# Fitting a minibinder to a fish mannose receptor-like protein

Our target is a macrophage mannose receptor 1-like protein from the fish group Percomorphaceae, possibly just one domain of it. The site we are looking at spans a helix, a neighbouring stretch of strands, and the loops around them.

Here is the target: MMCPEGWEVFQGRCYSFVNEDMTWPQAQSNCAMMDSMLVSVHSAQEYGFLQQLTSNNGNQNAWLGGFYLQDQWLWIDGSWFYNNSWGSESPDSSNPCLLLNTYVAWSNSPCNVGGFASICVKNSNVRKSIFVFA

And here is our 64-residue starting binder: MVEFIEEFLKLFPDLEKNPLVRKFIEEIKKEFGGDDSKASREEKRKFLRKLMKAYHESLKKEKQ

Predicted complex (target, then binder):
């Protein structure tokens, strides 16, 4: 039982696609109510998985857990945000919230306008057996 | 750091409506209080982790 019913597993984390239009803060609050966070992205392989998950749910966009504030891109879960050329070139404080795009690299949007689906992530409930110490 | 916290709450205003989250924000502000310098990336990440943990805990209490 790696993930709750209806959640997808990828590399030790559980993901839920929330196919309901929300603002970014609404999406984060919704994830929090499911004991999860708006998703952070830490590899090209993970981003590709999320693109596939989004496409499989009939969407081209979904909120990610990234936002821009005080000259930095950050993940809401506090994990490390490594820059790519997109994040360091012309960050737009008017459009500080990250959106996944199924065709290209992520984009950004105003956090309180529009409505998009979202992706929640949480750690898998891998049973920590007494056989796995250290 | 106080400035970062205040700007972040503008993005996520409903957090201040939660009494447990408000209490935790004041505790974190004390930890970084008196410092007008731009918060480091590590300080911002630490704040987010602590804040979201407090938020999750408050939601568990309301649901239960």
């Amino acid at each position: 039982m790696m993930c709750p019913e209806g959640w997808e597993v990828f590399q030790g984390r559980c993901y839920s696609f929330v196919n309901e239009d929300m603002t970014w803060p609404q999406a984060q609050s919704n994830c929090a109510m499911m004991d999860s966070m708006l998703v952070s992205v830490h590899s090209a392989q993970e981003y590709g998985f999320l693109q596939q998950l989004t496409s499989n749910n009939g969407n081209q966009n979904a909120w990610l857990g990234g936002f821009y504030l005080q000259d930095q891109w950050l993940w809401i879960d506090g994990s490390w945000f490594y820059n790519n050329s997109w994040g360091s070139e012309s960050p737009d404080s008017s459009n500080p919230c990250l959106l996944l795009n199924t065709y290209v690299a992520w984009s950004n949007s105003p956090c309180n306008v529009g409505g998009f689906a979202s992706i929640c992530v949480k750690n898998s409930n891998v049973r920590k057996s007494i056989f796995v110490f250290a | 750091m106080v400035e970062f916290i205040e700007e972040f709450l503008k993005l996520f205003p409903d957090l201040e409506k939660n009494p447990l989250v408000r209490k935790f924000i004041e505790e974190i502000k004390k930890e970084f209080g008196g410092d007008d310098s731009k918060a480091s990336r590590e300080e911002k990440r630490k704040f987010l982790r602590k804040l979201m943990k407090a938020y999750h805990e408050s939601l568990k209490k309301e649901k239960q």

Every structure and outcome here is computed, each effect coming from a comparison of predicted interfaces, with nothing measured. The binder meets the site mainly through its first and fourth helices. Substitutions are always in the binder, and each variant is built on, and compared with, the best design so far.

## The fourth helix and its neighbours

We begin with F12T, K44S, Y55Q and H56Q, and predicted binding is weaker. The binder's Ser44 keeps a hydrogen bond to the target's Gln72 but loses the one to the Gln70 backbone. Gln55 bonds to the target's Gln28 instead of Ser29, and Gln56 gives up histidine's packing against Ala32, Ser36 and Met37. Thinner packing may contribute, though we cannot separate the substitutions.

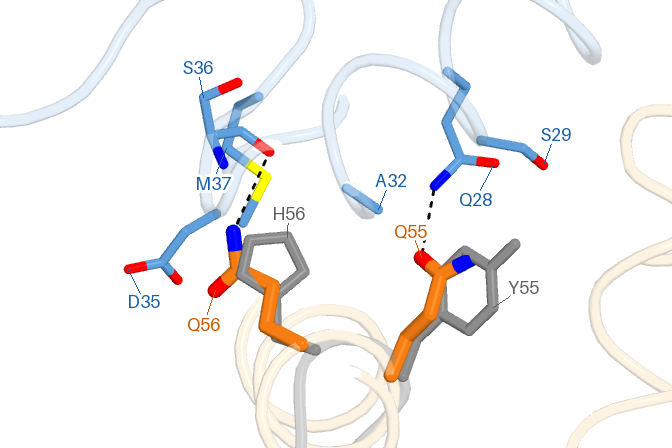
H56Q and Y55Q near the target's Gln28, Ser29, Ala32 and Ser36, with old side chains gray, new ones orange and target residues blue. Each close-up shows one of several predicted models, with close polar atoms joined by dashes; the text follows the consensus of the predictions, so the two can differ.

Next we take F4Y with H56Y, which scores far below the starting design. The binder's Tyr4 lacks phenylalanine's contact with the target's Leu74. Tyr56 finds a hydrogen bond to Asp35, but leaves Ser36 and Met37, along with the backbone bond there. A new hydrogen bond is no guarantee of a better fit.

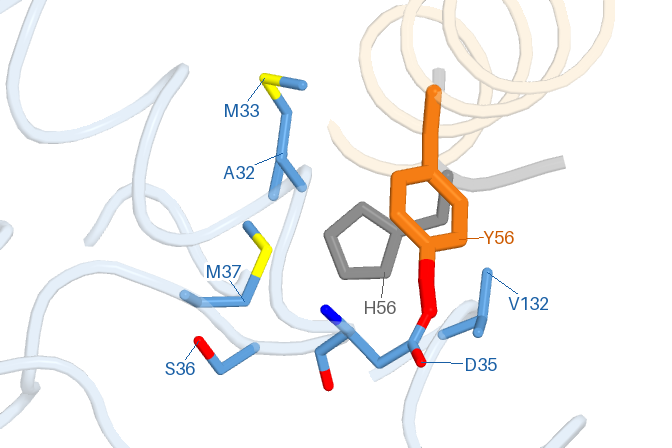
H56Y beside the target's Ala32, Asp35, Ser36 and Met37.

With K44R, L48K, R49E and H56F, predicted binding is much weaker, and the model cannot place the binder reliably. We can only reason from the old contacts. L48K puts a charge where leucine lay against the target's Phe67, while R49E and H56F remove side chains able to donate hydrogen bonds to its backbone.

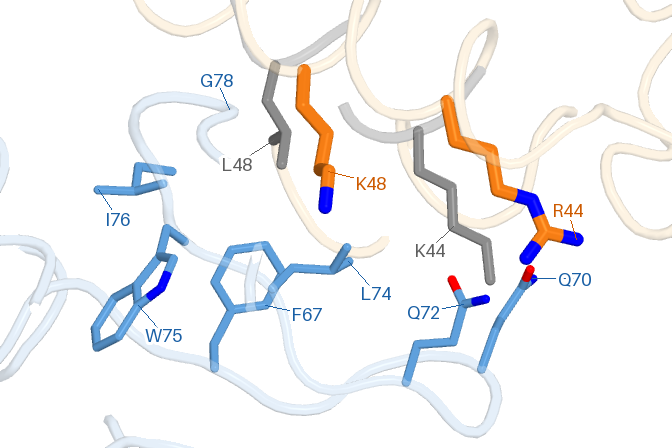
L48K and K44R, overlaid on the earlier design's pose, near the target's Phe67, Gln70, Gln72 and Leu74.

Now consider E3A, E7Q, R45I and L48Q. The modelled interface deteriorates sharply. The binder's Ile45 still touches the target's Gly78 and Trp80, but cannot make arginine's hydrogen bond to the Gly78 backbone. Gln48 bonds to the Trp75 backbone, yet brings a polar amide up against Phe67. Either could be costly, while the contacts at positions 3 and 7 hardly change.

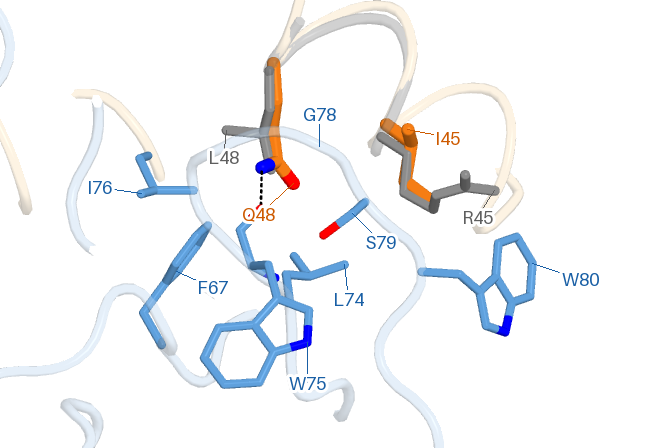
L48Q and R45I with the target's Phe67, Trp75, Gly78 and Trp80.

The variant carrying F8V, F12L, K38Q and K44I is expected to be a weaker binder. Its small Val8 no longer reaches the target's Phe67 and Ile76, although Leu12 adds contact with Trp24. Removing the lysines also costs the salt bridge to the target's Asp71 and the hydrogen bonds to Gln70 and Gln72. Both nonpolar and polar contacts suffer.

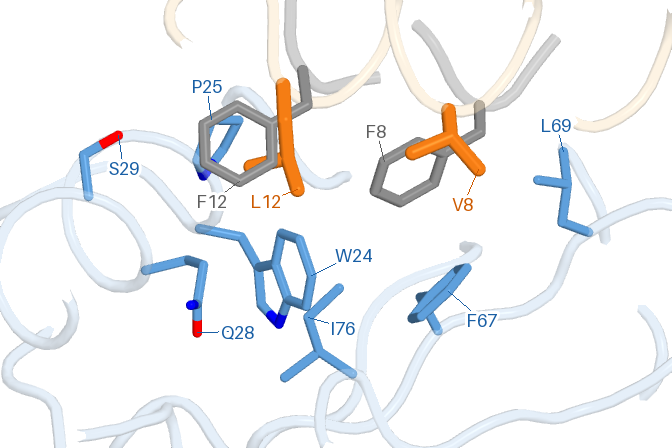
F12L and F8V among the target's Trp24, Pro25, Gln28, Phe67 and Ile76.

What about R49W with Y55D? It scores far below the starting design, which remains the best design so far. The binder's Trp49 only grazes the target's Asp77 and loses the bond to the Gly78 backbone. Asp55 has no lasting contact, where tyrosine lay against Ala32 and bonded to Ser29. Neither replacement appears to do its predecessor's job.

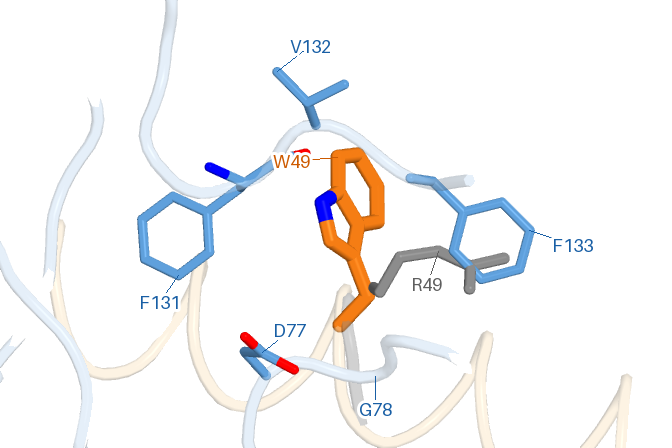
R49W near the target's Asp77 and Gly78.

## The first helix and the loop after it

We turn to L11I and F12D. Predicted binding is stronger, and we carry both substitutions forward. The binder's Leu11 only skimmed the surface, whereas Ile11 settles against the target's Trp24, Leu69 and Cys111. Asp12 lies against Trp24 and Pro25 and forms a hydrogen bond with Gln28. A branched hydrocarbon plausibly suits the nonpolar patch, and a carboxylate the neighbouring amide, but the credit belongs to the pair.

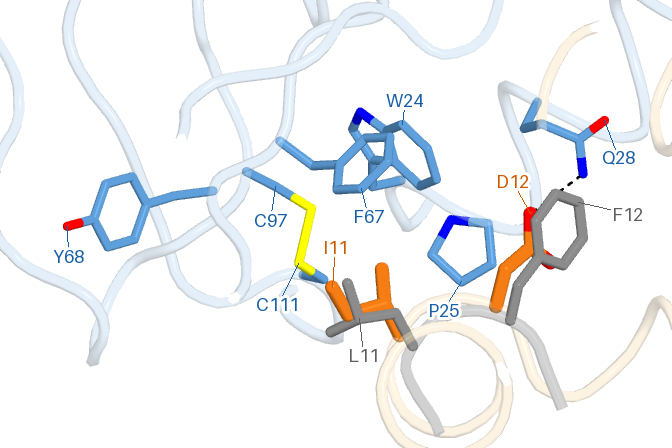
L11I and F12D with the target's Trp24, Pro25, Gln28 and Cys111.

On this new background, F4L with R49L makes predicted binding much weaker. The binder's Leu4 keeps only the target's Gln70, losing Leu69 and Leu74, so a smaller hydrophobic group seems unable to span that surface. Leu49 cannot hydrogen-bond to Gly78, and the bond from the binder's Asp12 to Gln28 disappears too.

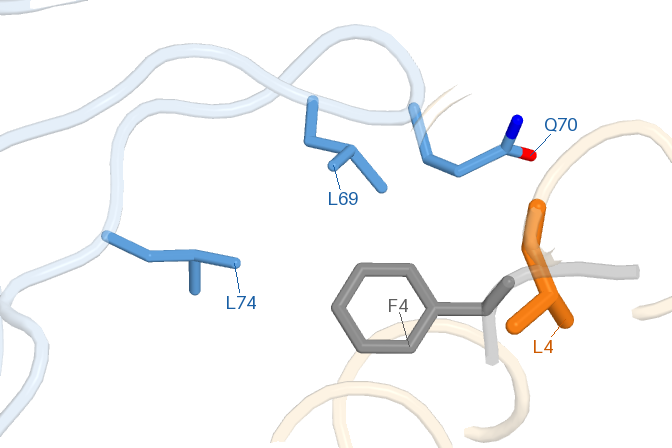
F4L beside the target's Leu69, Gln70 and Leu74.

Pair F8H with E42K, and the variant scores far below the best design so far, with no dependable binding arrangement. The binder's Phe8 had rested against the target's Phe67 and Ile76, while Glu42 only brushed Trp80. A more polar ring on that hydrophobic patch is a reasonable suspect, although the charge reversal may also matter.

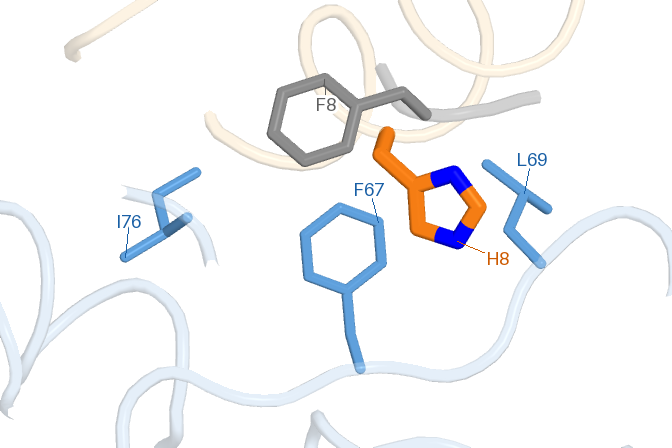
F8H, overlaid on the earlier design's pose, near the target's Phe67, Leu69 and Ile76.

With L15W and E42R, the modelled interface deteriorates greatly. Trp15, in the binder's second helix, gains contact with the target's Gln28, and Arg42 finds no stable partner. Meanwhile the binder's Met52 loses Gln28 and Ile76, and its Tyr55 loses the bond to Ser29. Tryptophan's bulk may be displacing these neighbours.

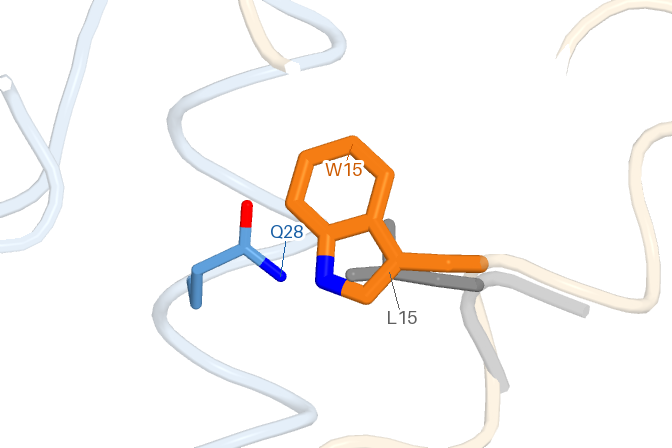
L15W next to the target's Gln28.

## Around the target's strands

Our next variant combines F4W, L15F, R41K and K44A, and predicted binding is essentially unchanged, so we keep none of them. The binder's Trp4 retains all of phenylalanine's partners and adds the target's Phe67. Phe15 reaches Gln28 and Ile76, and Lys41 bonds to the Phe81 backbone. Ala44, though, gives up the hydrogen bonds to Gln70 and Gln72. Gains and losses may be cancelling.

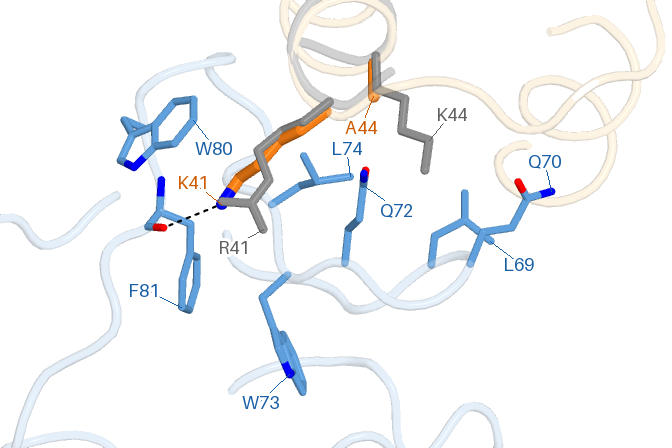
R41K and K44A with the target's Gln70, Gln72, Leu74, Trp80 and Phe81.

F4Y, E42D, L48Y and R49E together give a design expected to be a much weaker binder, and its placement is uncertain. Tyrosine would add bulk and a hydroxyl where the binder's Leu48 met the target's Phe67 and Leu74. Glutamate at position 49 cannot donate arginine's bond to Gly78. Without reliable new contacts, these remain hypotheses.

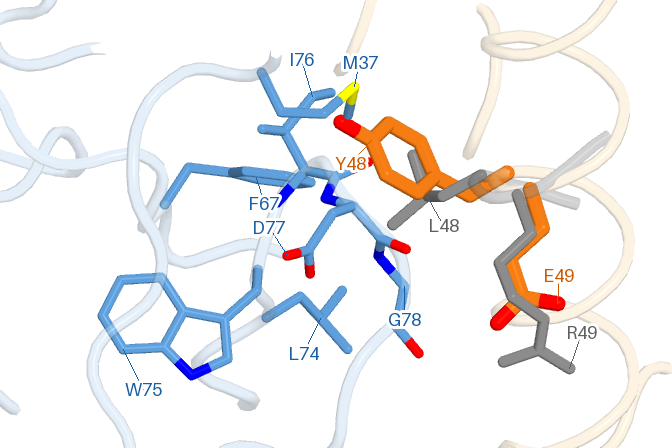
L48Y and R49E, overlaid on the earlier design's pose, near the target's Phe67, Leu74 and Gly78.

For E7Y with F8I, predicted binding is again much weaker, and no trustworthy complex emerges. The binder's Glu7 had lain along the target's Leu69, and its Phe8 against Phe67 and Ile76. Isoleucine is hydrophobic but, like valine earlier, may lack the ring's reach. We cannot exclude crowding by the tyrosine.

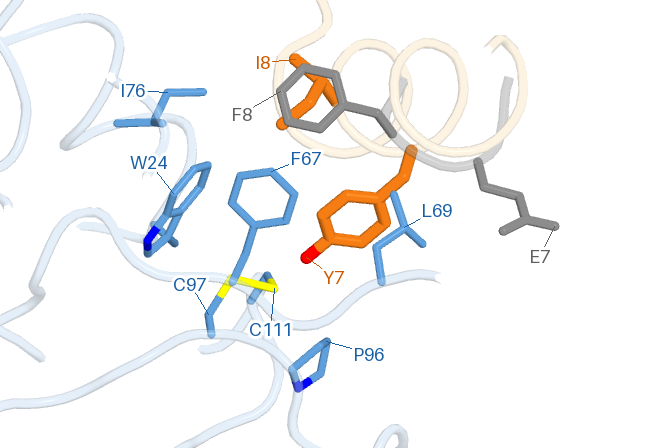
E7Y and F8I, overlaid on the earlier design's pose, near the target's Phe67, Leu69 and Ile76.

Now we make E27R, R41L, K44R and A54V. This variant scores above the best design so far and takes its place, with all four substitutions retained. The binder's Arg44 donates hydrogen bonds to the backbone of the target's Leu69 and Gln70, where lysine bonded to Gln70 and Gln72. Leu41 keeps Gln72 but loses Trp80, and positions 27 and 54 have no consistent target contact before or after. These contacts do not clearly explain the gain.

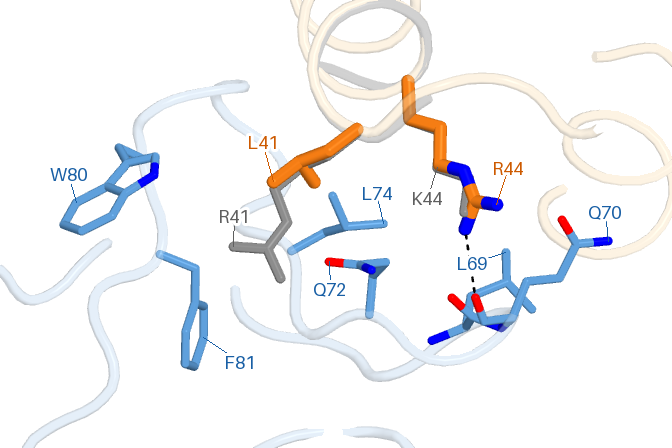
K44R and R41L with the target's Leu69, Gln70, Gln72 and Trp80.

## The nonpolar centre and its rim

With E3S, D12M, L48I and M52V, the modelled interface deteriorates markedly. The binder's Ile48 and Val52 keep their predecessors' partners, and Ile48 adds the target's Ile76. But Met12 cannot reproduce aspartate's bond to Gln28, the binder's Ile11 loses Leu69 and Cys111, and its Lys38 separates from Asp71. Isoleucine and valine branch close to the backbone, which suits a helix less well and might shift the fit.

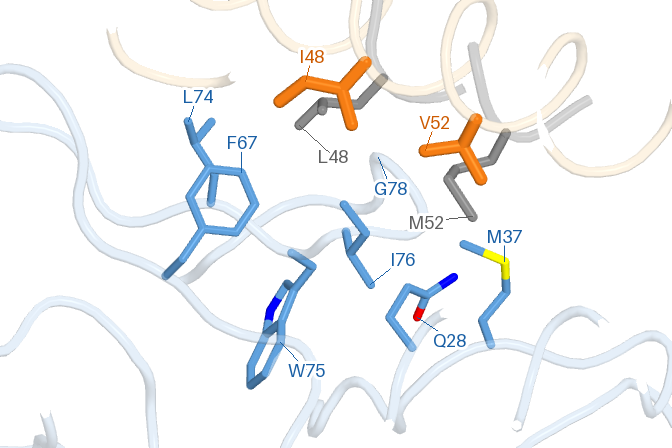
L48I and M52V near the target's Met37, Phe67, Leu74 and Ile76.

E7L, K38R, L48I and L59I look mostly conservative, yet the variant scores far below the best design so far. The binder's Leu7 loses the target's Leu69, and Arg38 fails to keep the Asp71 salt bridge despite its charge. Ile48 trades Leu74 for Ile76, and Ile59 loses Ala32. Shape seems to matter alongside chemistry, though no single substitution is isolated.

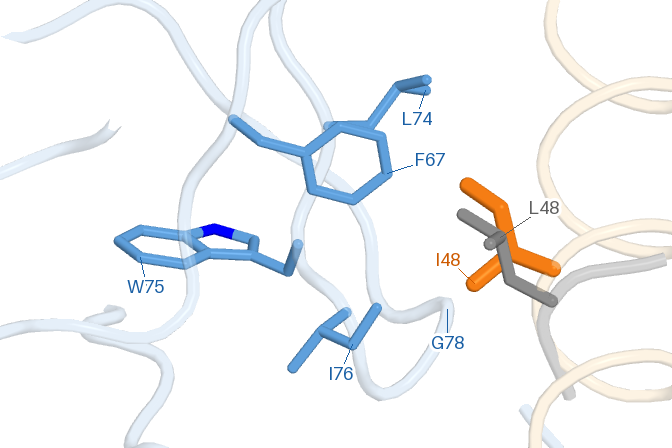
L48I among the target's Phe67, Leu74 and Ile76.

Next come E7Q and E31Q, which leave predicted binding about the same and are not kept. The binder's Gln7 stays against the target's Leu69 and adds a hydrogen bond to Gln70, while position 31 remains without a regular partner. A bond at the rim may gain little because water can satisfy the same groups.

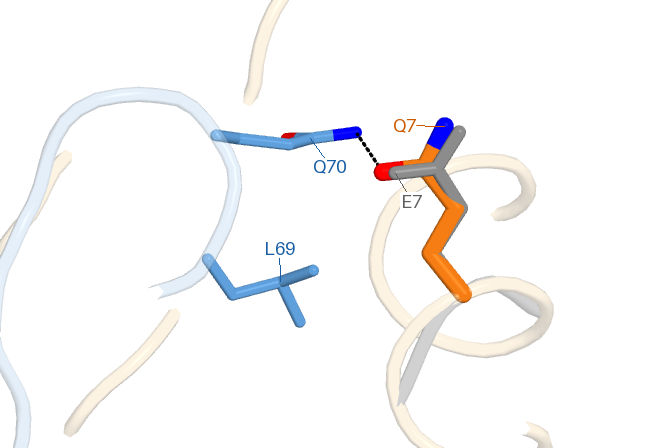
E7Q beside the target's Leu69 and Gln70.

E7Q with R44K also scores level with the best design so far, which stays in place. The binder's Gln7 again bonds to the target's Gln70, and Lys44 returns to bonding with Gln70 and Gln72. Either basic residue appears workable here, which cautions us against crediting arginine alone for the earlier gain.

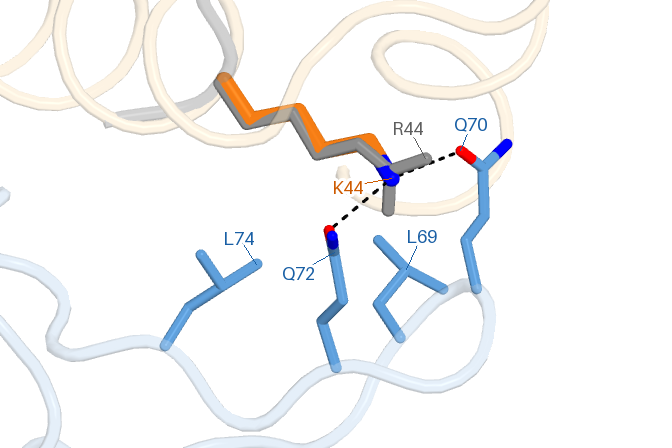
R44K with the target's Leu69, Gln70, Gln72 and Leu74.

With I11V, L15D, R44F and H56F, predicted binding is much weaker, and the model settles on no convincing position. Valine shortens the side chain that met the target's Trp24, Leu69 and Cys111, and aspartate puts a charge in place of a leucine. Neither phenylalanine can make the side-chain hydrogen bonds of the binder's Arg44 or His56. Any of these could contribute.

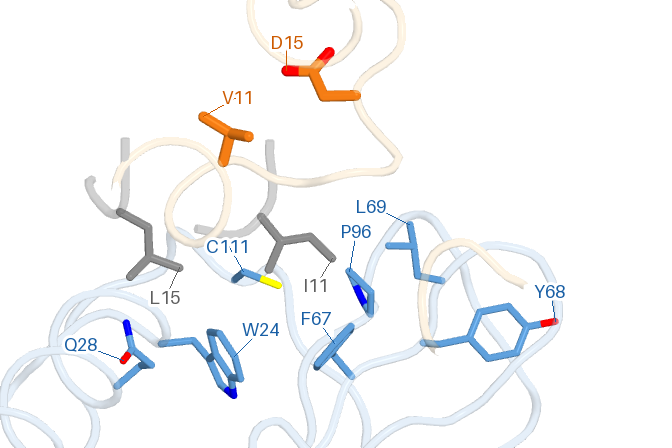
I11V and L15D, overlaid on the earlier design's pose, near the target's Trp24, Gln28 and Leu69.

## The whole interface

Our best design overall carries L11I, F12D, E27R, R41L, K44R and A54V. It scores above the start, and its interface is predicted with confidence.

Its sequence is: MVEFIEEFLKIDPDLEKNPLVRKFIERIKKEFGGDDSKASLEERRKFLRKLMKVYHESLKKEKQ

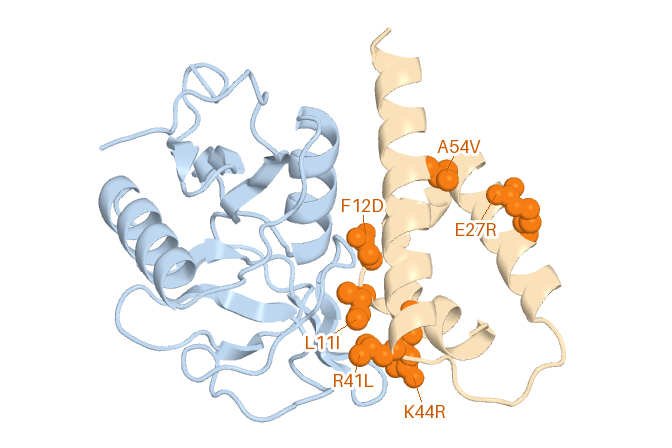
The whole final complex, with the target pale blue, the binder pale orange, and side chains that differ from the start as orange spheres.

So what does this target want? Our substitutions came in groups, so each preference is an inference. At the centre, the predictions favor well-fitted hydrophobic side chains over the target's Phe67, Leu69, Leu74 and Ile76. On the binder, that means phenylalanine or perhaps tryptophan at position 4, phenylalanine at 8, leucine at 48 and methionine at 52. They also favor isoleucine at 11 paired with aspartate at 12, facing the target's Trp24 and Gln28.

Around that centre, they favor polar groups with the reach to meet their partners. The binder's Arg45 and Arg49 bond to the target's Gly78 backbone, its Lys38 pairs with Asp71, and arginine or lysine at 44 engages Gln70. Along the target's helix and the following loop, the binder's Tyr55 and His56 combine packing with bonds to Ser29 and Ser36, and its Leu59 covers Ala32 and Met33. Its Lys60 and Lys63 reach the target's Asp35 and the Met33 backbone.

The predictions argue against shrinking the binder's aromatics at 4 and 8, putting polar groups or isoleucine at 48, and removing the hydrogen-bond donors at 45, 49 and 56. Above all, they favor preserving this combination of nonpolar fit and backbone bonds over trading it for an extra contact at the edge.